The starting design was an 81-residue minibinder against an acetyltransferase from Gammaproteobacteria, which it gripped with an N-terminal loop and two helices.

Target sequence: MRTTSITVTDRPDPGLVEQIAEGLNAYNDEIIGHGDRLPLAVLARDAETGELLGGISGRSSLGLLFVELVYVAKPCRSAGLGSQLLAAAEAEGRRRGCKAAVLYTISFQAPGFYERHGWTRFGEIPCLPPGTSRIFMSKTL

Starting design: GPYNFNPAFMGDMTLPELRETASDLIRAMQATKEYIENGGLSEEELKENQEAYAELKEFLKDALEAIEEKKKEEEAEKEEV

Predicted structure:
């Protein structure tokens, strides 16, 4: 008879986290018959120095593009780089055959900006700090 | 910080969007300040909320700077027309 120990940590062993991912991926690969998980990075660099000026980190899986992290260096924020990075991520999602993209944003980061660019709200979760929420958005690709 | 504020799109936001962002930040700061001032927080909770307040203040500063920059851009465009 198997005895189970359940523990919780805020400092997970990276090797154990990888084993969790491998377990899920092995199950999904068996059902789907191939891997369908691809990392994505969109990178904006200074052409002369190679310095990273901004980027998007995410992944695609089973026809869905996840936009997870967006960074734009402060001197570059007024130049529209963020929108360029988002557009490039969306284009890569389309190239991969993704049907949709998903992200979430903080309620005080003007979700109307995303709506103006074709994103649709589908969920909102109140959170901290008081009076704020996370707004979940999708866009058909 | 404890809140993943993402200022990457501020340069692409319209004045109404930026003003809404600033208004929401002010509201969140006021709510956080009241939460701190009502008392009853542990030492750790107080520190967390003070850090959150400071981070919201930095976000507001960034939003206000973006508002001023956008206003200058719109005035320059009107003068060209």
């Amino acid at each position: 008879m198997r005895t189970t120990s359940i523990t919780v940590t805020d400092r997970p062993d990276p090797g154990l986290v990888e084993q969790i991912a491998e377990g899920l991926n092995a199950y999904n690969d068996e059902i789907i018959g191939h891997g369908d998980r691809l990392p994505l990075a969109v990178l904006a660099r200074d052409a002369e120095t190679g310095e990273l000026l901004g980027g998007i980190s995410g992944r695609s899986s089973l026809g869905l593009l996840f936009v997870e992290l967006v960074y734009v260096a402060k001197p570059c924020r007024s130049a529209g780089l963020g929108s360029q990075l988002l557009a490039a991520a969306e284009a890569e999602g389309r190239r991969r055959g993704c049907k949709a993209a998903v992200l979430y944003t903080i309620s005080f980061q003007a979700p109307g900006f995303y709506e103006r660019h074709g994103w649709t709200r589908f969920g909102e979760i109140p959170c901290l700090p008081p009076g704020t929420s996370r707004i979940f958005m999708s866009k058909t690709l | 910080g404890p809140y993943n504020f993402n200022p990457a799109f501020m340069g692409d936001m319209t004045l109404p969007e930026l003003r809404e962002t600033a208004s929401d930040l002010i509201r969140a700061m006021q709510a956080t300040k009241e939460y701190i001032e009502n008392g009853g927080l542990s030492e750790e909770e107080l520190k967390e909320n003070q850090e959150a307040y400071a981070e919201l203040k930095e976000f507001l500063k960034d939003a206000l700077e973006a508002i001023e920059e956008k206003k200058k851009e719109e005035e320059a465009e009107k003068e060209e027309v």

In the binder's loop, Asn6 hydrogen-bonded to the target's Val70 and Gln109, Phe9 filled a pocket that included the target's Val70, Phe113 and Tyr114, and Asp12 hydrogen-bonded to the target's Ser83. On the binder's first helix, Glu17 formed a salt bridge with the target's Arg116, and both helices gathered around the target's Phe108. All structures and binding effects here were computed rather than measured, and could be mistaken.

## Variant 1: Y3E/E17F/L25I

With Y3E/E17F/L25I, the binder was predicted to be looser than the running best, here the starting design. The variant could not be placed reliably, so its contacts were unknown. Phenylalanine could not keep Glu17's salt bridge to the target's Arg116, and glutamate seemed a poor substitute for Tyr3 against the target's nonpolar Leu128 and Pro129.

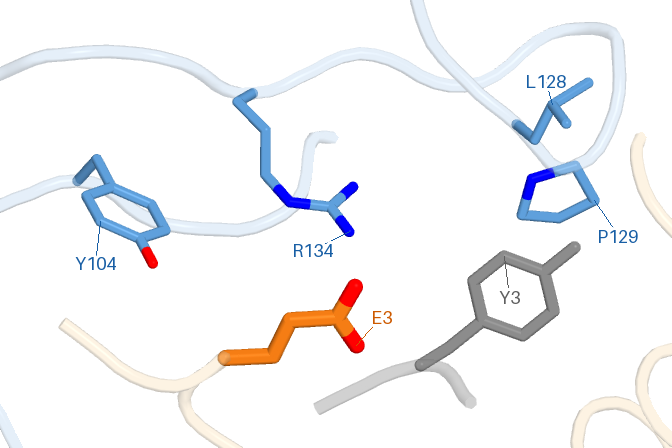
Y3E laid onto the earlier design's pose near the target's Leu128 and Pro129, with the old side chain gray, the new one orange and target residues blue. Throughout, dashed lines are the polar contacts of just the one model drawn; the discussion ignores those that don't recur across predictions.

## Variant 2: Y3I/E17D

The computed verdict on Y3I/E17D was reduced binding. No dependable pose emerged. Isoleucine kept binder position 3 hydrophobic and aspartate kept position 17 acidic, so shape may have mattered: one lacked tyrosine's flat ring, and the other had less reach toward the target's Arg116.

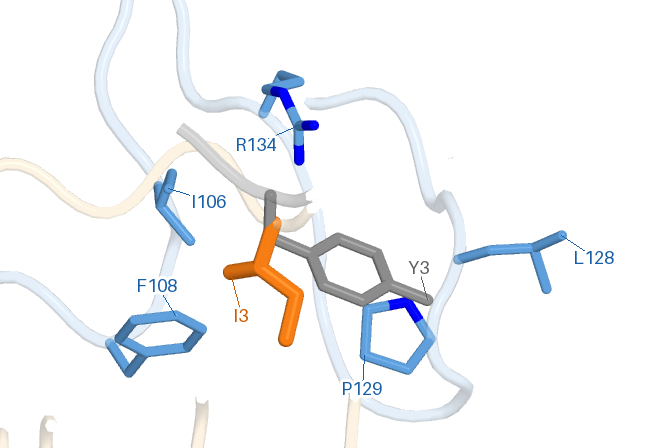
Y3I with the target's Phe108, Leu128 and Pro129.

## Variant 3: F9N/A28F

F9N/A28F, applied to the starting design, yielded a looser predicted binder. Its position on the target was uncertain. Small, polar asparagine probably suited Phe9's hydrophobic pocket poorly, while a ring replacing the binder's Ala28 may have crowded the target's Pro130 and Thr132, which alanine had only grazed.

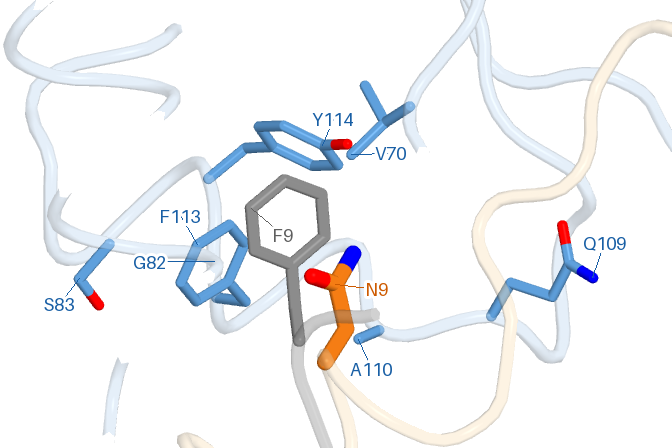
F9N among the target's Val70, Gly82, Phe113 and Tyr114.

## Variant 4: A8S/L25V

With A8S/L25V, the binder was predicted to be far tighter than the running best, and both swaps were carried forward. The binder's Ala8 had simply rested on the target's Val72. Ser8 also hydrogen-bonded to that residue's backbone and touched the neighboring Tyr71, while the binder's Val25 met the target's Phe108 as leucine had. A small hydroxyl satisfying an exposed strand backbone offered a plausible explanation, although neither swap was tried alone.

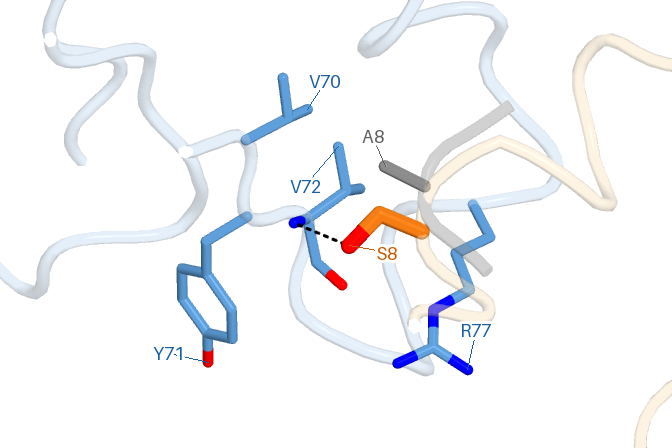
A8S beside the target's Tyr71 and Val72.

## Variant 5: N6H/T21W

The predicted verdict on N6H/T21W was greatly reduced binding. The binder's Asn6 and Thr21 had hydrogen-bonded to the target's backbone at Val70 and Phe108, respectively. Such bonds need a close approach that bulky rings might have prevented, but there was no trustworthy pose to confirm this.

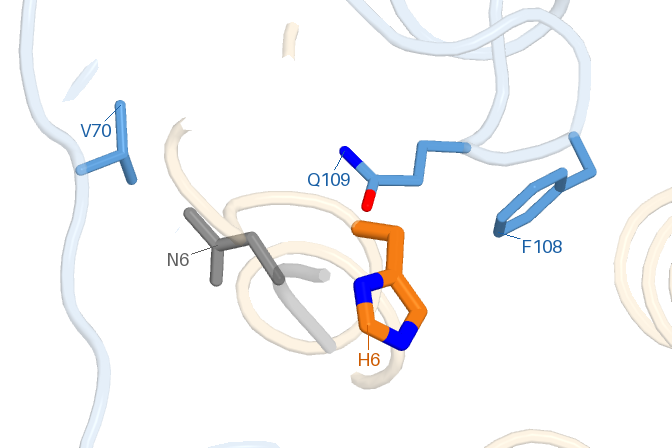
N6H laid onto the earlier design's pose, with the target's Val70, Phe108 and Gln109.

## Variant 6: T21S/E34D/E55A

T21S/E34D/E55A yielded a binder modelled as roughly equivalent to the running best, and was not kept. The binder's Ser21 preserved threonine's hydroxyl and its bond to the target's Phe108 backbone. Binder positions 34 and 55 made no lasting contact before or after. The binder's Glu17 lost its bond to the target's Phe113 backbone, with little apparent cost.

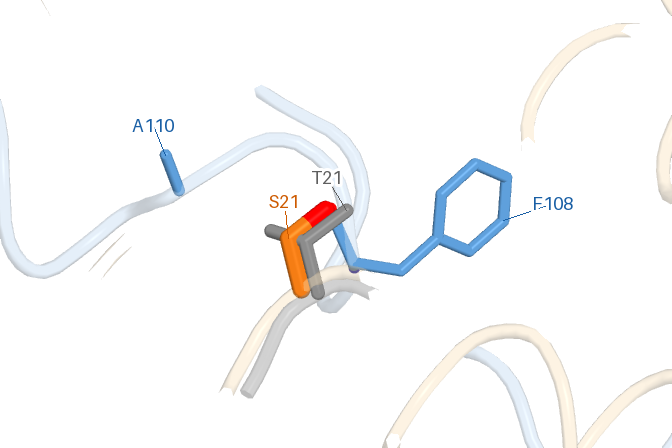
T21S with the target's Phe108 and Ala110.

## Variant 7: S8A/F9L/V25A

With S8A/F9L/V25A, the binder was expected to be looser than the running best. Its Leu9 kept phenylalanine's pocket contacts, but Ala8 gave up the bond to the target's Val72, and Ala25 scarcely reached the target's Phe108. The binder's Glu17 and Thr21 also lost bonds to the target's backbone. The contacts thus pointed more toward the alanines than the leucine.

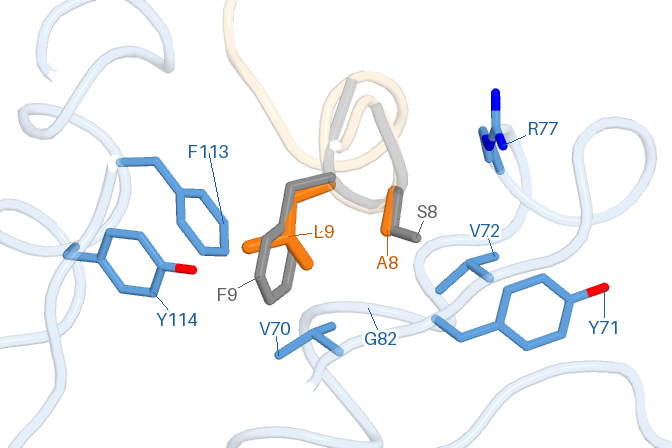
F9L and S8A with the target's Val70, Val72, Phe113 and Tyr114.

## Variant 8: Y3W/L56P/D62E

The modelled verdict on Y3W/L56P/D62E was sharply reduced binding. The binder's Trp3 stayed against the target's Pro129, and the salt bridge from binder position 62 moved from the target's Lys74 to Arg77. Proline, however, abandoned Leu56's packing against the target's Phe108 and Pro129. Since proline also tends to disrupt helices, it was the likeliest cause.

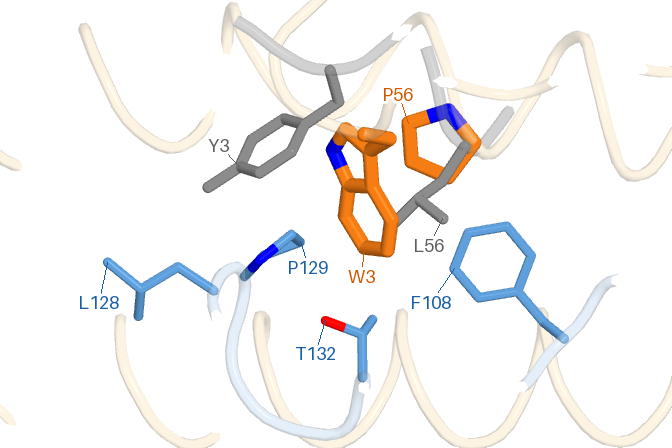
Y3W and L56P with the target's Phe108, Leu128, Pro129 and Thr132.

## Variant 9: T14Q/N49K

T14Q/N49K, applied to the running best, yielded a looser predicted binder. The binder's Gln14 made fuller contact with the target's Arg116, while Lys49 only brushed the target's Leu128 and Pro130. The binder's Glu17 lost its bond to the target's Phe113, but variant 6 had tolerated that, so the contacts left this result unexplained.

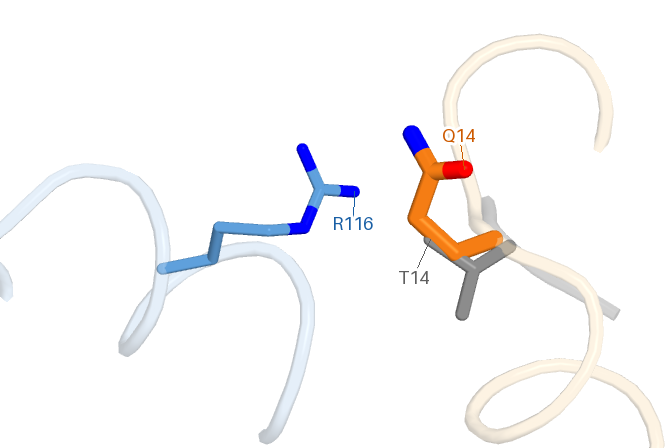
T14Q beside the target's Arg116.

## Variant 10: G11Y/D62F

With G11Y/D62F, the binder was computed to be looser than the running best. Its Tyr11 lay against the target's Arg77 and Ser78, which glycine had hardly met, but Phe62 forfeited the salt bridge to the target's Lys74. The binder's Asp12 and Glu17 also shed contacts, perhaps because replacing a flexible glycine strained the loop.

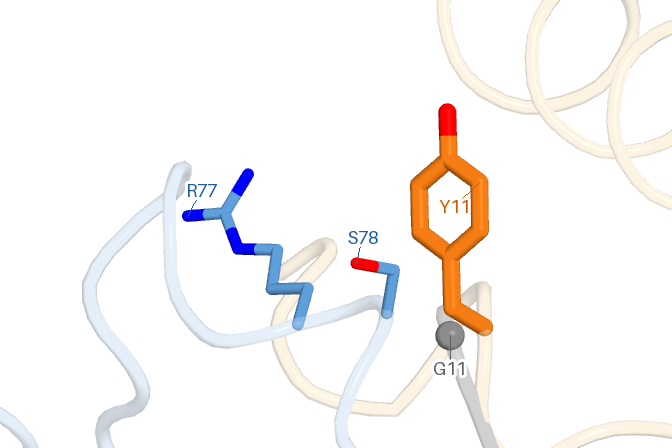
G11Y with the target's Arg77 and Ser78.

## Variant 11: F9L/N49Y/F59Y

The predicted verdict on F9L/N49Y/F59Y was improved binding, making this the running best. The binder's Leu9 kept the pocket contacts and added the target's Ala110. Its Tyr49 covered the target's Leu128 and Pro130, where asparagine had only skimmed the proline, and its Tyr59 held the target's Phe108 but left Gln109. Broader nonpolar packing may have outweighed the contacts lost by the binder's Asp12 and Glu17.

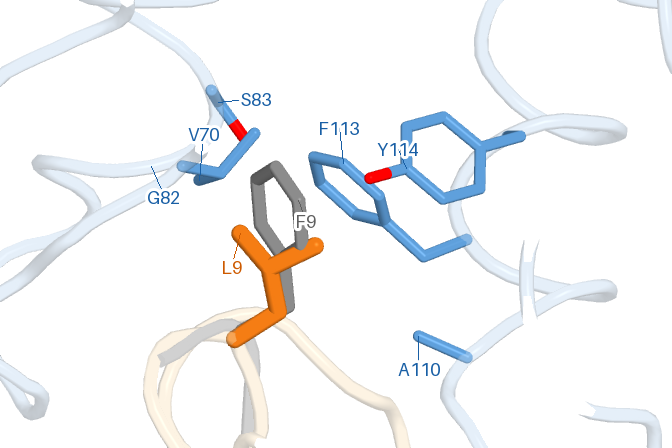
F9L among the target's Val70, Ala110, Phe113 and Tyr114.

## Variant 12: E17L/T21K

E17L/T21K, applied to this new binder, yielded far looser predicted binding. No reliable pose was found. Leucine removed the charge that had paired with the target's Arg116, and lysine put a long, charged chain where the binder's compact Thr21 had fitted against the target's Phe108. Either could have unsettled the first helix.

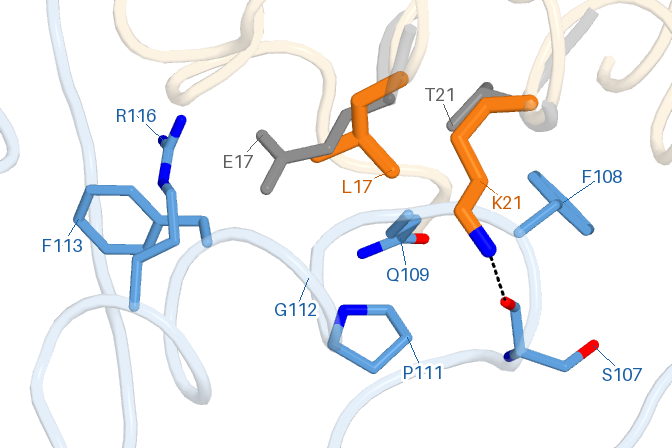
E17L and T21K with the target's Phe108, Gly112 and Arg116.

## Variant 13: S8A/Y49N

With S8A/Y49N, the binder was predicted to be looser than the running best. Both swaps restored starting residues. The binder's Ala8 lost the hydrogen bond to the target's Val72, and its Asn49 lost the packing across the target's Leu128 and Pro130. This supported the value of at least one of Ser8 and Tyr49 without separating them.

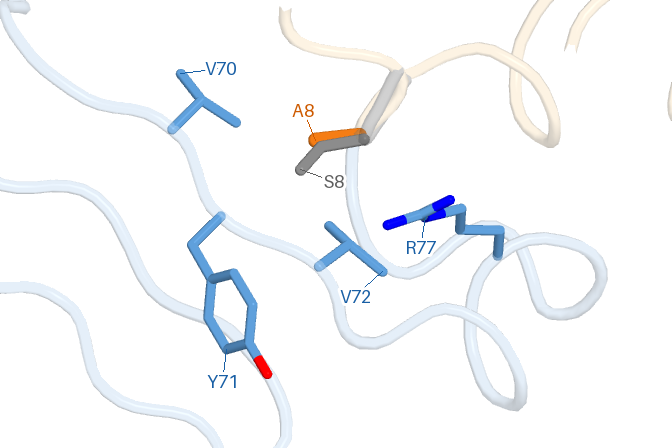
S8A beside the target's Val70, Tyr71 and Val72.

## Variant 14: D12T/E17Q/T21S

The computed verdict on D12T/E17Q/T21S was greatly reduced binding. The binder's Asp12 had bonded to the target's Gly82 and Ser83 near the start of a helix, where exposed backbone amides favor a carboxylate. Thr12 lost those bonds, and neutral Gln17 lost the salt bridge to the target's Arg116. The binder's Ser21 kept its hydrogen bond, so the missing acids probably explained the decline.

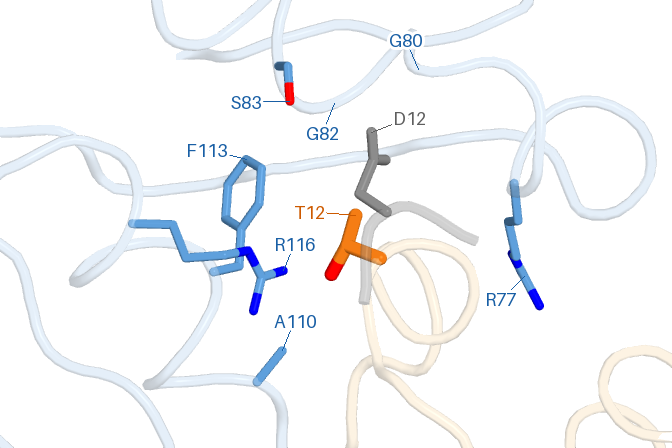
D12T with the target's Gly82, Ser83, Phe113 and Arg116.

## Variant 15: Y3W/Y35E/E75A

Y3W/Y35E/E75A yielded a tighter predicted binder, which became the running best. The binder's Tyr3 had by then lost steady contact, whereas Trp3 reached the target's Leu128 and Pro129. Binder position 35 still met the target's Pro130, and position 75 remained out of contact. The larger ring on a nonpolar patch was a plausible contributor, and in variant 8 the accompanying proline may have masked any such benefit.

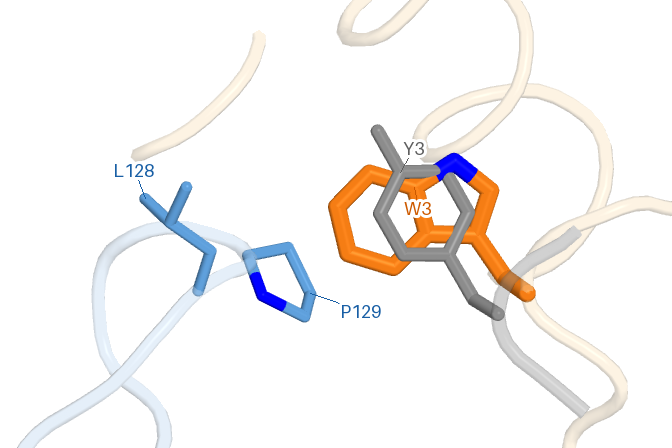
Y3W with the target's Leu128 and Pro129.

## Variant 16: N6I/G11Y/E17Y

With N6I/G11Y/E17Y, the binder was expected to be far looser than the running best. Its placement was unresolved. The new side chains could reproduce neither Asn6's hydrogen bond to the target's Val70 nor Glu17's salt bridge to the target's Arg116, and Tyr11 may have constrained the binder's loop.

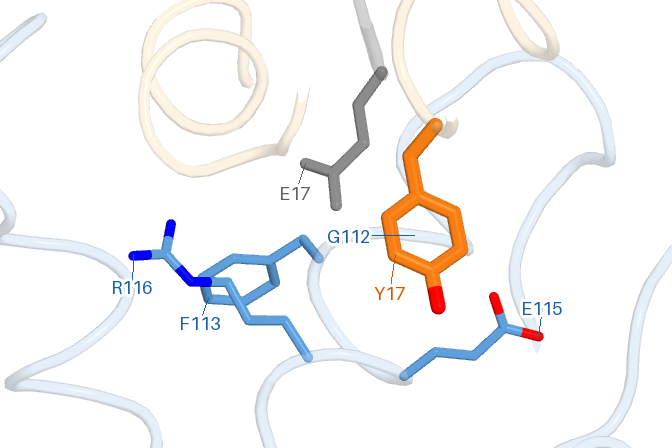
E17Y near the target's Gly112, Phe113 and Arg116.

## Variant 17: L9F/Y59F/A75E

The modelled verdict on L9F/Y59F/A75E was reduced binding. The binder's Phe9 lacked leucine's contact with the target's Ala110, while its Phe59 kept tyrosine's partners and its Glu75 made no steady contact. Elsewhere, contacts were both gained and lost. Leucine may have fitted the pocket better, but these mixed changes did not settle the cause.

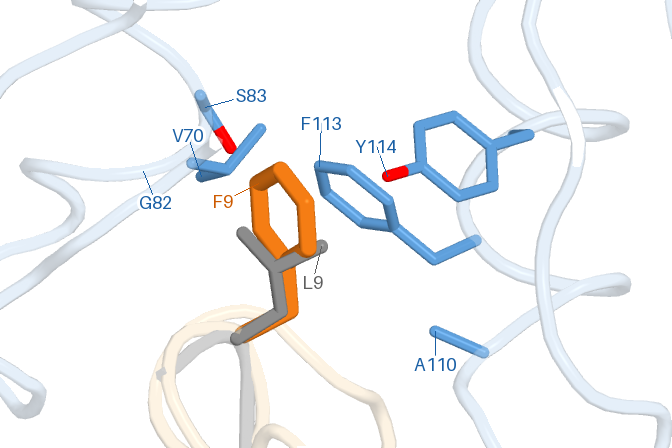
L9F among the target's Val70, Ala110, Phe113 and Tyr114.

## Variant 18: L9W/E17W/T32D

L9W/E17W/T32D, applied to the running best, yielded a far looser predicted binder. It had no convincing pose. The binder's Trp9 may have overfilled the pocket, Trp17 could form no salt bridge with the target's Arg116, and Asp32 introduced a charge where threonine had rested on the target's Pro130.

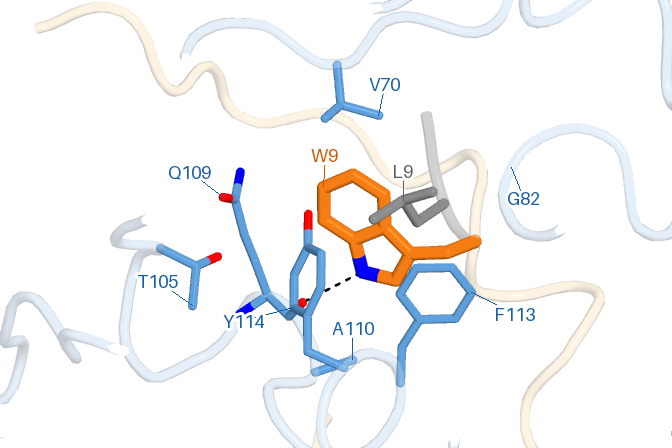
L9W with the target's Val70, Gly82, Phe113 and Tyr114.

## The resulting design

The overall best was variant 15, predicted to bind far better than the start, with a confidently modelled interface. It carried Y3W/A8S/F9L/L25V/Y35E/N49Y/F59Y/E75A.

Final design: GPWNFNPSLMGDMTLPELRETASDVIRAMQATKEEIENGGLSEEELKEYQEAYAELKEYLKDALEAIEEKKKEEAAEKEEV

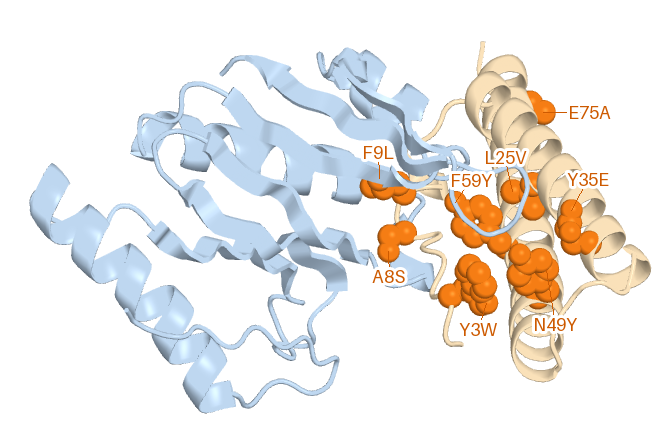
The whole final complex, with the target pale blue, the binder pale orange and side chains that differ from the start as orange spheres.

## What the target favored

The predictions favored small polar side chains aimed at the target's backbone: the binder's Asn6 at Val70, its Ser8 at Val72, and threonine or serine at its position 21 for Phe108. They also favored two binder acids, Asp12 for the target's Gly82 and Ser83, and Glu17 for the target's Arg116. Every variant that replaced Glu17 fared worse, even with aspartate, although swaps always came in groups and individual roles remained inferences.

Around these anchors, the predictions favored well-sized hydrophobic groups. The binder's Leu9 suited the target's Val70, Phe113 and Tyr114 pocket, its Val25, Leu56 and Tyr59 surrounded the target's Phe108, and its Trp3 and Tyr49 covered the target's Leu128 to Pro130 loop. The changes to avoid, by these predictions, were removing either acid or the hydrogen-bonding groups at binder positions 6 and 8, adding bulk at 11 or 21, making position 9 polar or very large, and putting proline into the second helix at 56.